How does a small helical protein hold on to a surface made largely of loops and strands? The site considered here, on the UPF0235 protein DRP71_06955 from a Verrucomicrobiota bacterium, mixes lysines and arginines with prolines, alanines and exposed backbone. All of those polar groups are comfortable in water, so a binder has to repay them for any water it displaces.

The target sequence: MKTCRLTIKAAPGSRVDSVDGMLGDAIKIRLRAPAVDGKANKALLDLLAQRLDLHPRDIRLVTGQTARLKIIEIAGRTEDEARQQLLGDPTLHSRQLE

The starting binder, 79 residues long: SLLKRLKEIIKKAKEYEYSDDIEDEFKDFLKKAGKKKGKEYAENEEYLEKLVDIFYDIVLEDDANEENEKVKFILKVAQ

Co-folded model of the target and the binder:
């Protein structure tokens, strides 16, 4: 079973849920959910499962429960596959994130 | 005061329902409050993102008050 870990920079309290591209070595992800009571964490895991076409059980938060910088473990994808599905989508442009 | 304004933004970040974008509100706080250094950070995206990281760390802490070292740091930067 292939697995990988991604570094995510979460932005809770946003108008939209979105994958904004790279911010340094991390992927910036906006979340409508607030930064309290684990709501943003749940929203993040749900968004990742949806975008990667995986079950929620395949995505887990490894570190960063109380921080914007998070490490997520993904079962069923390599790092390259996960990055491609999140960032390499034809509708994602680096210009929007620069 | 700067402390009062920062506490209001922190409170909004915990509640969310009344804000379009909490990150933008914090960035505006730095831009509006700062003299030289605050404006410099607001115009430097790399530094601004680091300050945003600290801001969210404060939001997630139960005792985000004037004695919190991260709160003191943000206020020092904003001045």
């Amino acid at each position: 079973m292939k697995t990988c870990r991604l570094t995510i920079k979460a932005a809770p309290g946003s108008r939209v849920d979105s994958v904004d591209g790279m911010l340094g070595d991390a992927i910036k992800i906006r979340l409508r959910a607030p930064a309290v009571d684990g709501k943003a964490n749940k929203a993040l895991l749900d968004l990742l499962a949806q975008r990667l076409d995986l079950h929620p059980r395949d995505i887990r938060l490894v570190t960063g429960q109380t921080a914007r910088l998070k490490i997520i473990e993904i079962a069923g994808r390599t790092e390259d596959e996960a990055r491609q599905q999140l960032l390499g989508d034809p509708t994602l442009h680096s210009r929007q994130l620069e | 005061s700067l402390l009062k304004r920062l506490k209001e933004i922190i409170k909004k970040a915990k509640e969310y329902e009344y804000s379009d974008d909490i990150e933008d509100e914090f960035k505006d706080f730095l831009k509006k409050a700062g003299k030289k250094k605050g404006k410099e950070y607001a115009e430097n995206e790399e530094y601004l993102e680091k300050l945003v990281d600290i801001f969210y760390d404060i939001v997630l802490e139960d005792d985000a008050n004037e004695e919190n070292e991260k709160v003191k740091f943000i206020l020092k930067v904003a001045q």

Every structure and outcome here was computed, and none was tested at the bench. Each trial made one or two swaps in the parent, meaning the best binder up to that point.

## Trial 1

E49K/D53L was predicted to bind worse than the starting design. Both positions lay on the binder's fourth helix, where Glu49 had formed salt bridges with target Lys28 and Arg68, and Asp53 with target Lys9 and Arg68. The variant had no reliable placement, plausibly because it replaced two acids with a repelling charge and a hydrocarbon.

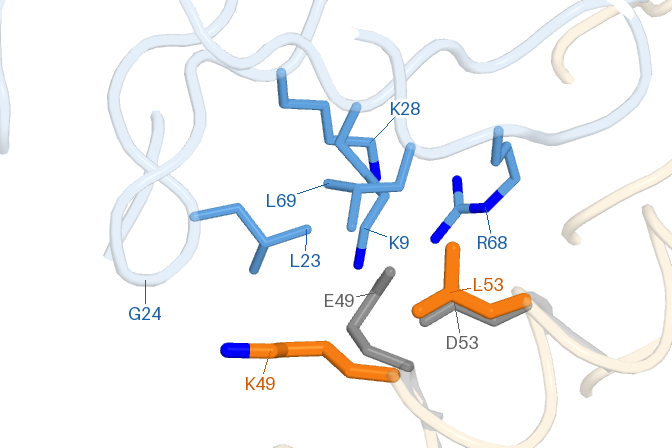
E49K/D53L overlaid on the parent's pose near target Lys9, Lys28 and Arg68, with old side chains gray, new ones orange and target residues blue. Here and below, any dashes link polar atoms that lie close in one sampled model; the description keeps to bonds found in a majority of the models.

## Trial 2

With I22R/E49R, predicted binding weakened. Binder Ile22, in the second helix, had made a backbone hydrogen bond with target Gly13, while Glu49 faced the basic patch. No convincing complex emerged. Arginine at 49 probably repelled that patch, though either swap could have contributed.

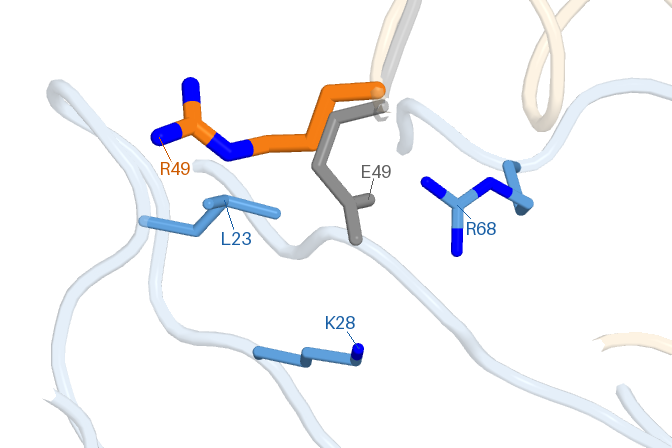
E49R overlaid on the parent's pose, with target Leu23, Lys28 and Arg68.

## Trial 3

Y56H, too, was predicted to bind worse. On the fourth helix, Tyr56 had rested against target Pro12 and Arg68 and hydrogen-bonded to the proline's backbone. Histidine left the docking uncertain, perhaps because its smaller, more polar ring covered that surface poorly.

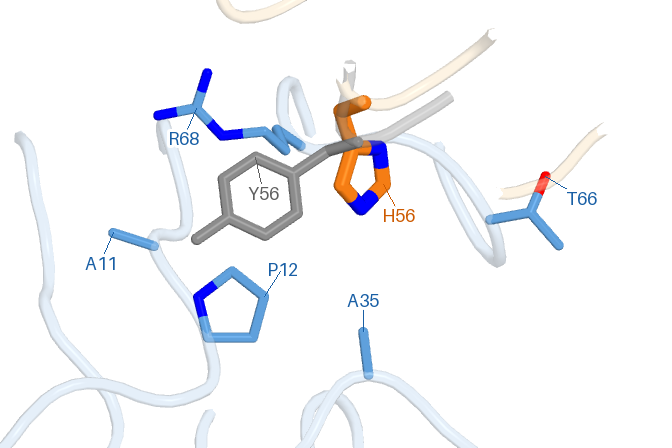
Y56H with target Ala11, Pro12 and Arg68.

## Trial 4

The lone swap D53Y lowered predicted binding. Tyrosine could not replace the salt bridges from Asp53 to target Lys9 and Arg68, and no dependable pose was found. Lost charge, added bulk or both may have been responsible.

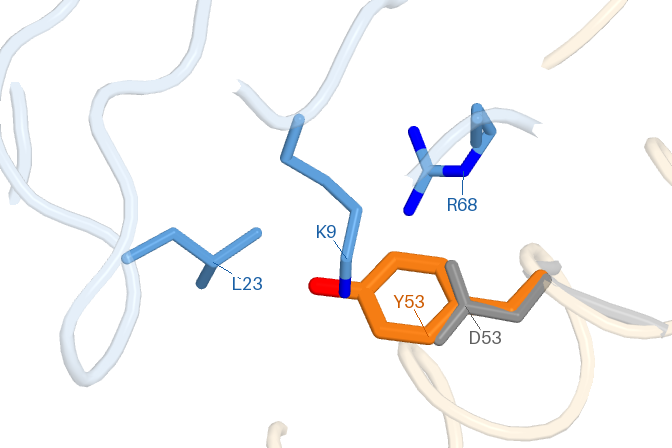
D53Y superimposed on the parent's pose, beside target Lys9, Leu23 and Arg68.

## Trial 5

E49A was expected to bind worse. Besides its salt bridges, Glu49 had leaned against target Leu23, and trimming it to alanine left the binder without a clear position. Since alanine adds neither charge nor bulk, the glutamate itself seemed to be doing useful work.

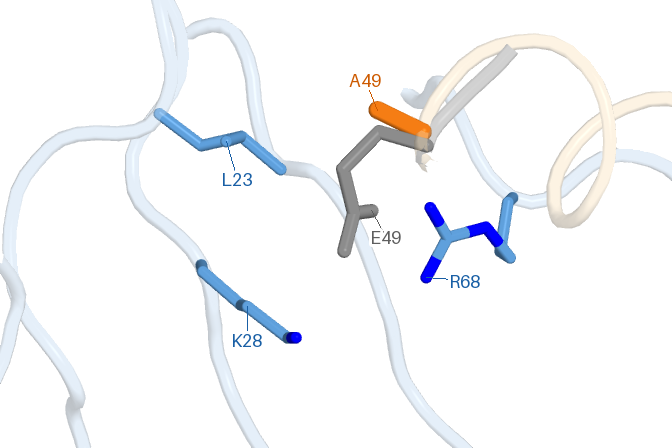
E49A placed on the parent's pose, near target Leu23, Lys28 and Arg68.

## Trial 6

E15Y/L60Y was predicted to bind better and became the parent. On the fourth helix, Leu60 had touched target Ala35 and Thr66; tyrosine kept those and reached Pro12, Ala67 and Arg68. On the first helix, Glu15 had grazed target Pro34, whereas Tyr15 lay against Val36.

Nearby, binder Lys14 gained backbone hydrogen bonds with target Ala35 and Val36, although Glu49 lost its bridge to target Arg68. Broader packing was a reasonable explanation, but neither swap could claim the gain alone.

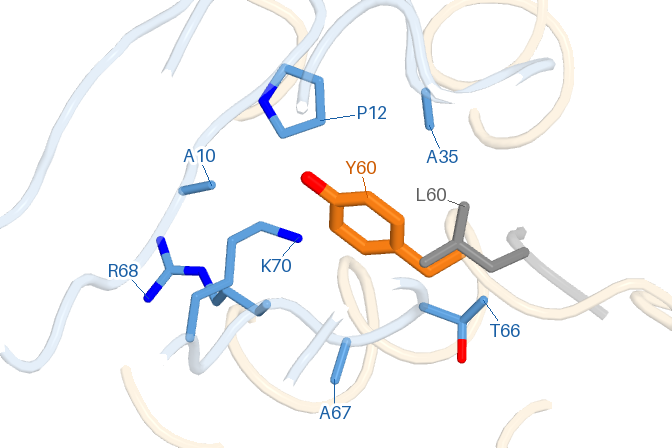
L60Y among target Pro12, Ala35, Thr66, Ala67 and Arg68.

## Trial 7

Predicted binding fell sharply with Y56R/D57E. Tyr56 had been covering target Ala11, Pro12 and Arg68, and its neighbor Asp57 had hydrogen-bonded to the Arg68 backbone. The variant could not be docked with any certainty. Arginine brought positive charge to a basic surface, and the longer glutamate may have overshot its partner.

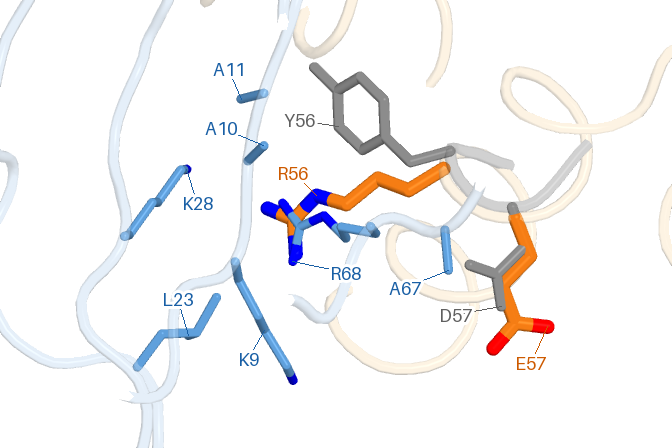
Y56R/D57E overlaid on the parent's pose, with target Lys9, Ala11, Lys28 and Arg68.

## Trial 8

Y15F/S19D was predicted to bind far worse. Tyr15 had sat against target Val36, and Ser19, in the loop after the binder's first helix, had only brushed target Arg15. Phenylalanine kept the ring and aspartate might have suited an arginine, yet no trustworthy pose resulted. The contacts did not explain this.

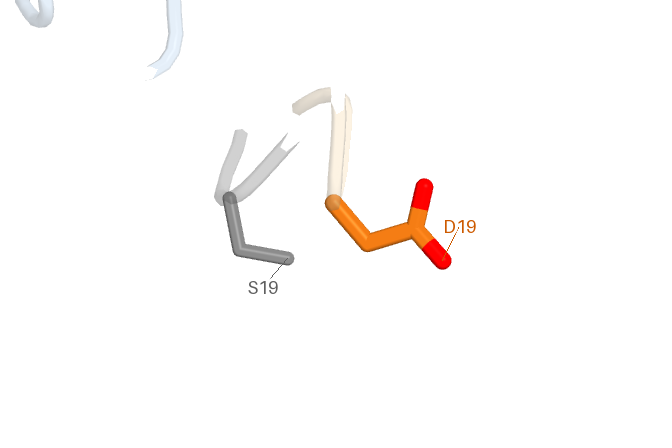
S19D, with no target residue near enough to be drawn.

## Trial 9

For K14P/S19T, the prediction was much weaker binding. Binder Lys14 had been hydrogen-bonding, backbone to backbone, with target Ala35 and Val36, while Ser19 made little contact. Proline lacks an amide hydrogen and strains helices, which could explain the lack of a settled pose, though threonine's share was unknown.

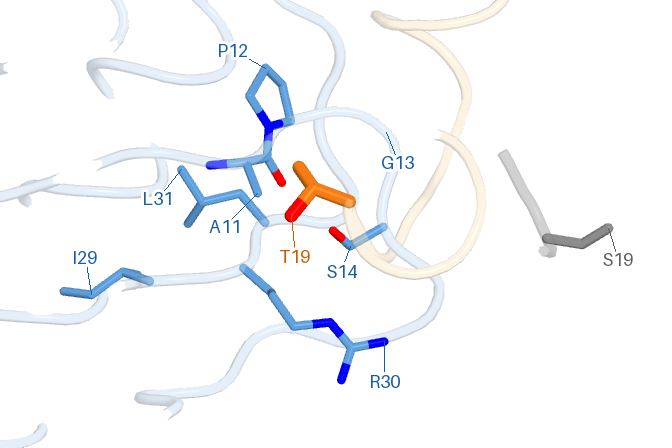
S19T set on the parent's pose, near target Gly13, Ser14 and Arg30.

## Trial 10

Y60F was predicted to bind far better, and it was carried forward. Phe60 kept the tyrosine's contacts and added target Ala10, Ala40 and Lys70. Elsewhere, binder Tyr18 came against target Arg32 as Glu17 lost a salt bridge to it, and Glu49 regained its bridge to target Arg68.

The only chemical change was the removal of a hydroxyl. That group is costly to bury without a partner, so the bare ring probably settled more comfortably into this largely nonpolar pocket.

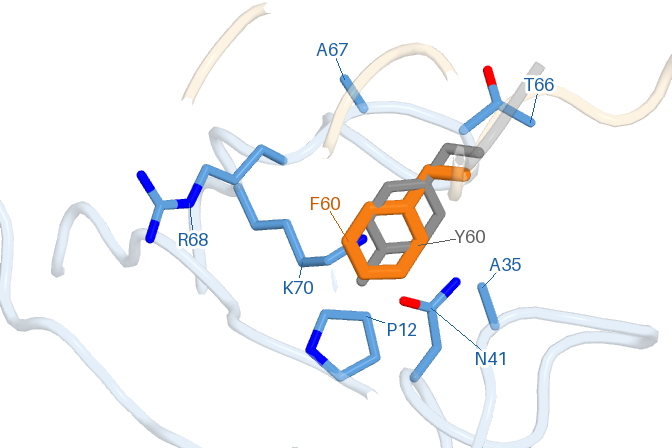
Y60F surrounded by target Pro12, Ala35, Thr66, Ala67, Arg68 and Lys70.

## Trial 11

Y16G/V52I left predicted binding about the same, so the parent stayed. Before and after, loop position 16 only skimmed target Pro34, and position 52 on the fourth helix only skimmed target Arg68. Binder Tyr18 lost contact with target Arg32. Both swapped side chains appeared peripheral.

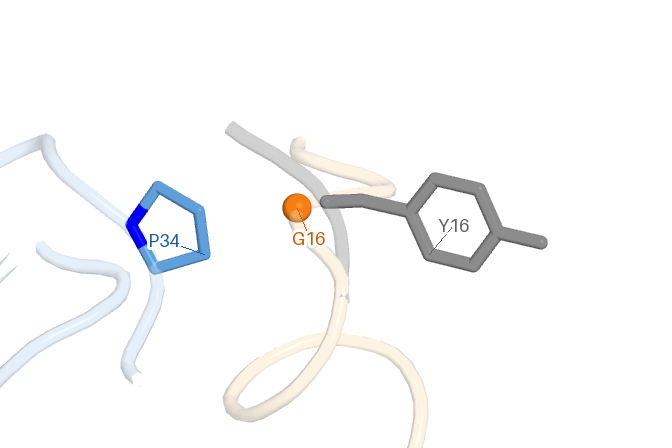
Y16G beside target Pro34.

## Trial 12

A large drop in predicted binding followed E23Q/D62Q. Glu23, on the second helix, had formed salt bridges with target Lys28 and Arg68, whereas Asp62, in a loop, hardly met target Thr66. With both acids neutralized, the pose became unreliable. Glu23 was the likelier cause, but it was not tested alone.

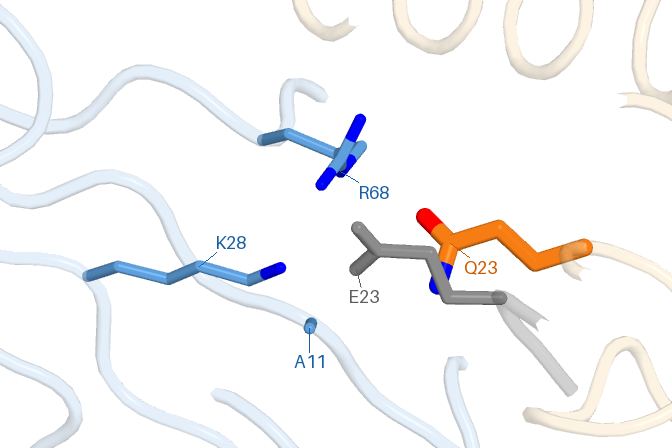
E23Q with target Ala11, Lys28 and Arg68.

## Trial 13

E17F was predicted to bind much worse. In the binder's loop, Glu17 had lightly touched target Arg32 and Pro34; phenylalanine found no lasting partner. Binder Tyr18 also lost target Arg32, and Glu49 lost target Leu23. The acid may have helped orient the binder, though its slight contacts hardly explained so large an effect.

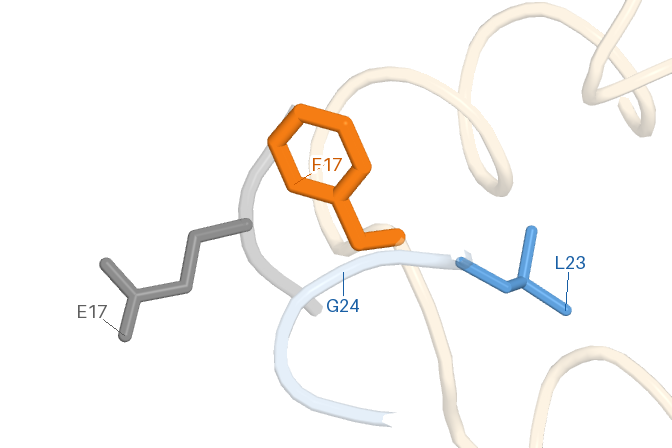
E17F with the old binder laid onto the new pose, showing target Leu23 and Gly24.

## Trial 14

E17M/F60M also came out far worse in predicted binding. It removed the same loop acid and replaced Phe60, which had spanned the pocket around target Pro12 and Ala35. No firm pose remained. Flexible methionine may fill that space less well than a flat ring, but losing Glu17 could have been enough.

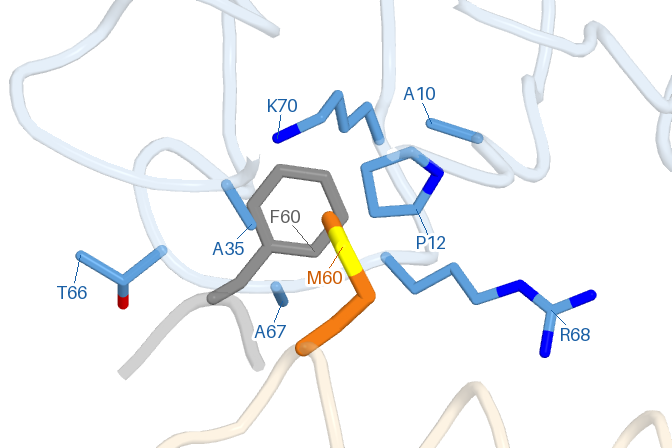
F60M with target Ala10, Pro12, Ala35, Thr66 and Lys70.

## Trial 15

With Y16R/F60Y, binding was predicted to be far worse. Arg16 merely grazed target Arg32 and Pro34, bringing like charges close. Tyr60 stayed in the pocket but lost the contacts Phe60 had made with target Ala10 and Ala40. That agreed with the hydroxyl penalty inferred in trial 10, although the arginine may have added to it.

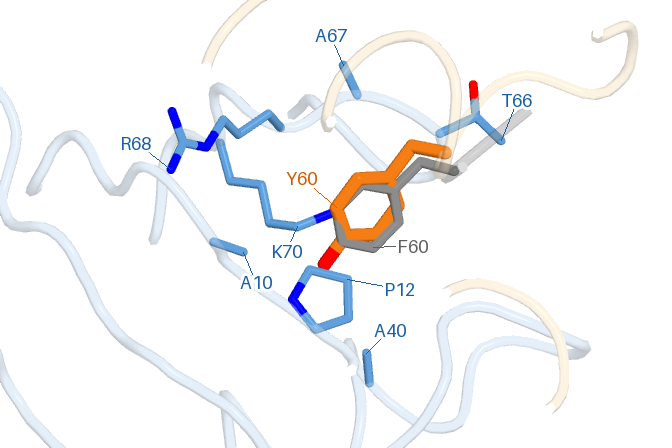
F60Y among target Ala10, Pro12, Ala40, Arg68 and Lys70.

## Trial 16

Y15K/E17K greatly weakened predicted binding. It took away the ring lying on target Val36 and reversed the charge beside target Arg32, leaving no credible docking. Lost packing and repulsion from an already basic target were both plausible causes.

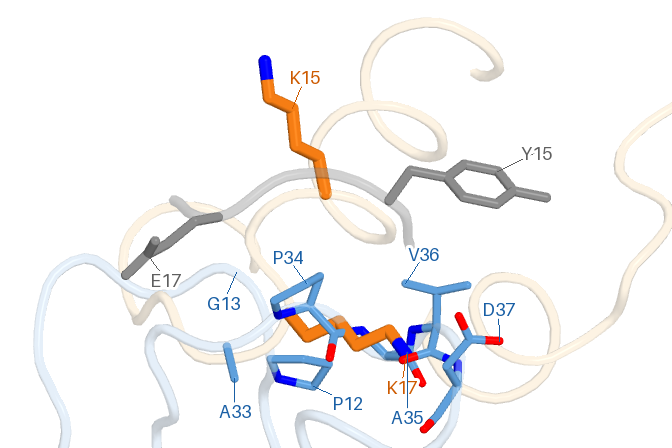
Y15K/E17K overlaid on the parent's pose, near target Pro34, Ala35 and Val36.

## Trial 17

K14P/D53N was expected to bind far worse. Proline again replaced a residue whose backbone bonded to target Ala35 and Val36. Asparagine kept the shape of Asp53 but not the charge that paired with target Lys9 and Arg68. Either change might have accounted for the unresolved pose.

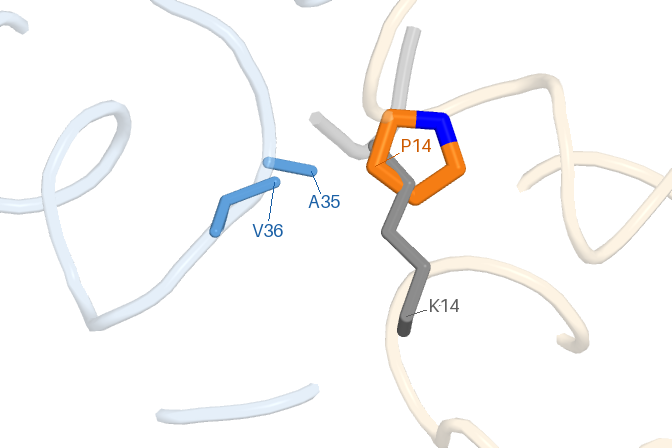
K14P next to target Ala35 and Val36.

## Trial 18

A13G/V52I was predicted to bind better and replaced the parent. On the first helix, binder Gly13 kept the backbone hydrogen bond that alanine had made with target Ala35, and Ile52, like valine, only brushed target Arg68. These unchanged contacts offered no explanation. V52I had brought no gain alongside Y16G, hinting that glycine eased the backbone's fit, but neither swap was tried alone.

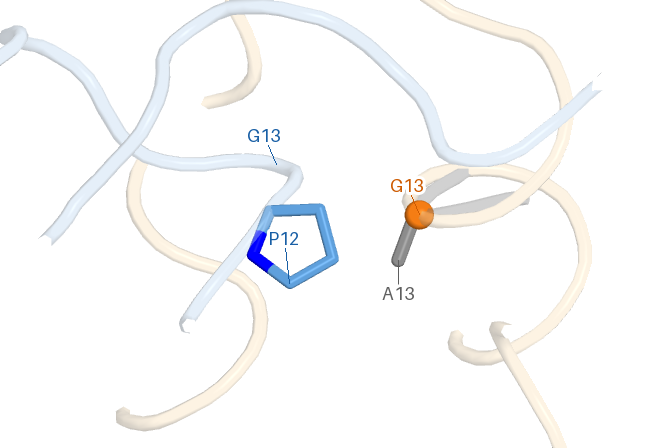
A13G with target Pro12 and Gly13.

## Trial 19

E17W/Y56G was predicted to bind much worse. Tryptophan replaced the loop acid near target Arg32, and glycine removed the ring covering target Ala11, Pro12 and Arg68. The binder had no well-defined placement, consistent with earlier losses at both positions; glycine may also have loosened the fourth helix.

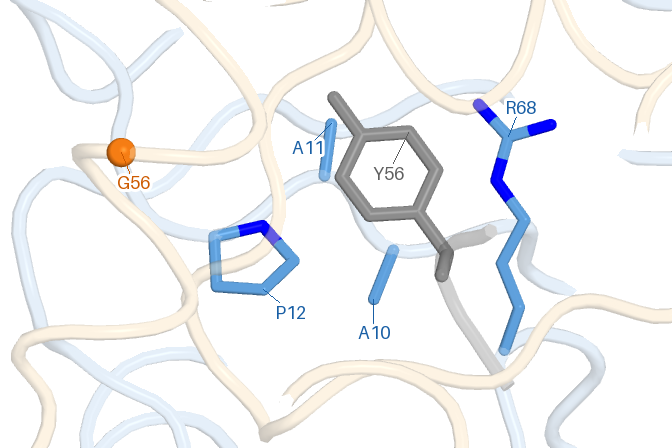
Y56G overlaid on the parent's pose, with target Ala10, Ala11, Pro12 and Arg68.

## The final design and its lessons

The best binder came from trial 18 and carried A13G/E15Y/V52I/L60F relative to the start. It was predicted to bind far better than the starting design, with a confidently modelled interface.

Its sequence: SLLKRLKEIIKKGKYYEYSDDIEDEFKDFLKKAGKKKGKEYAENEEYLEKLIDIFYDIVFEDDANEENEKVKFILKVAQ

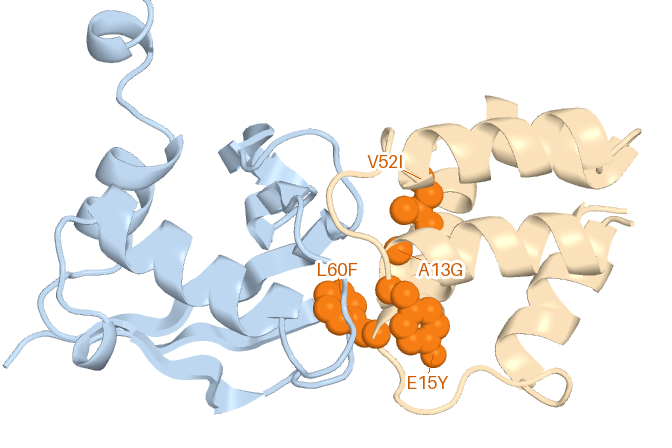
The whole final complex, with the target pale blue, the binder pale orange and side chains that differ from the start as orange spheres.

So what did this target want? The predictions favored two aromatic rings on the binder's fourth helix: Tyr56 over target Ala11, Pro12 and Arg68, and Phe60 in the pocket lined by target Ala10, Pro12, Ala35 and Ala40. The clearest single preference was for phenylalanine over tyrosine at 60.

Around those rings, the predictions favored acids. Binder Glu23, Glu49 and Asp53 met the target's basic cluster of Lys9, Lys28 and Arg68, while Asp57 bonded to the Arg68 backbone. Binder Asp21 paired with target Arg30, though it was never varied. Glu17 was worth keeping despite its faint contacts.

Backbone fit completed the interface. Binder Gly13 and Lys14 bonded to the target's Ala35–Val36 loop, with Tyr15 resting on Val36, and binder Ile22 bonded to target Gly13. Positions 16 and 52 showed some room for change.

The predictions argued against neutralizing or reversing the acids facing the basic cluster, replacing Glu17 or Tyr56, and putting a hydroxyl on the ring at 60. Less certainly, since these came only in paired swaps, they also discouraged proline at 14 and added positive charge in the neighboring loop.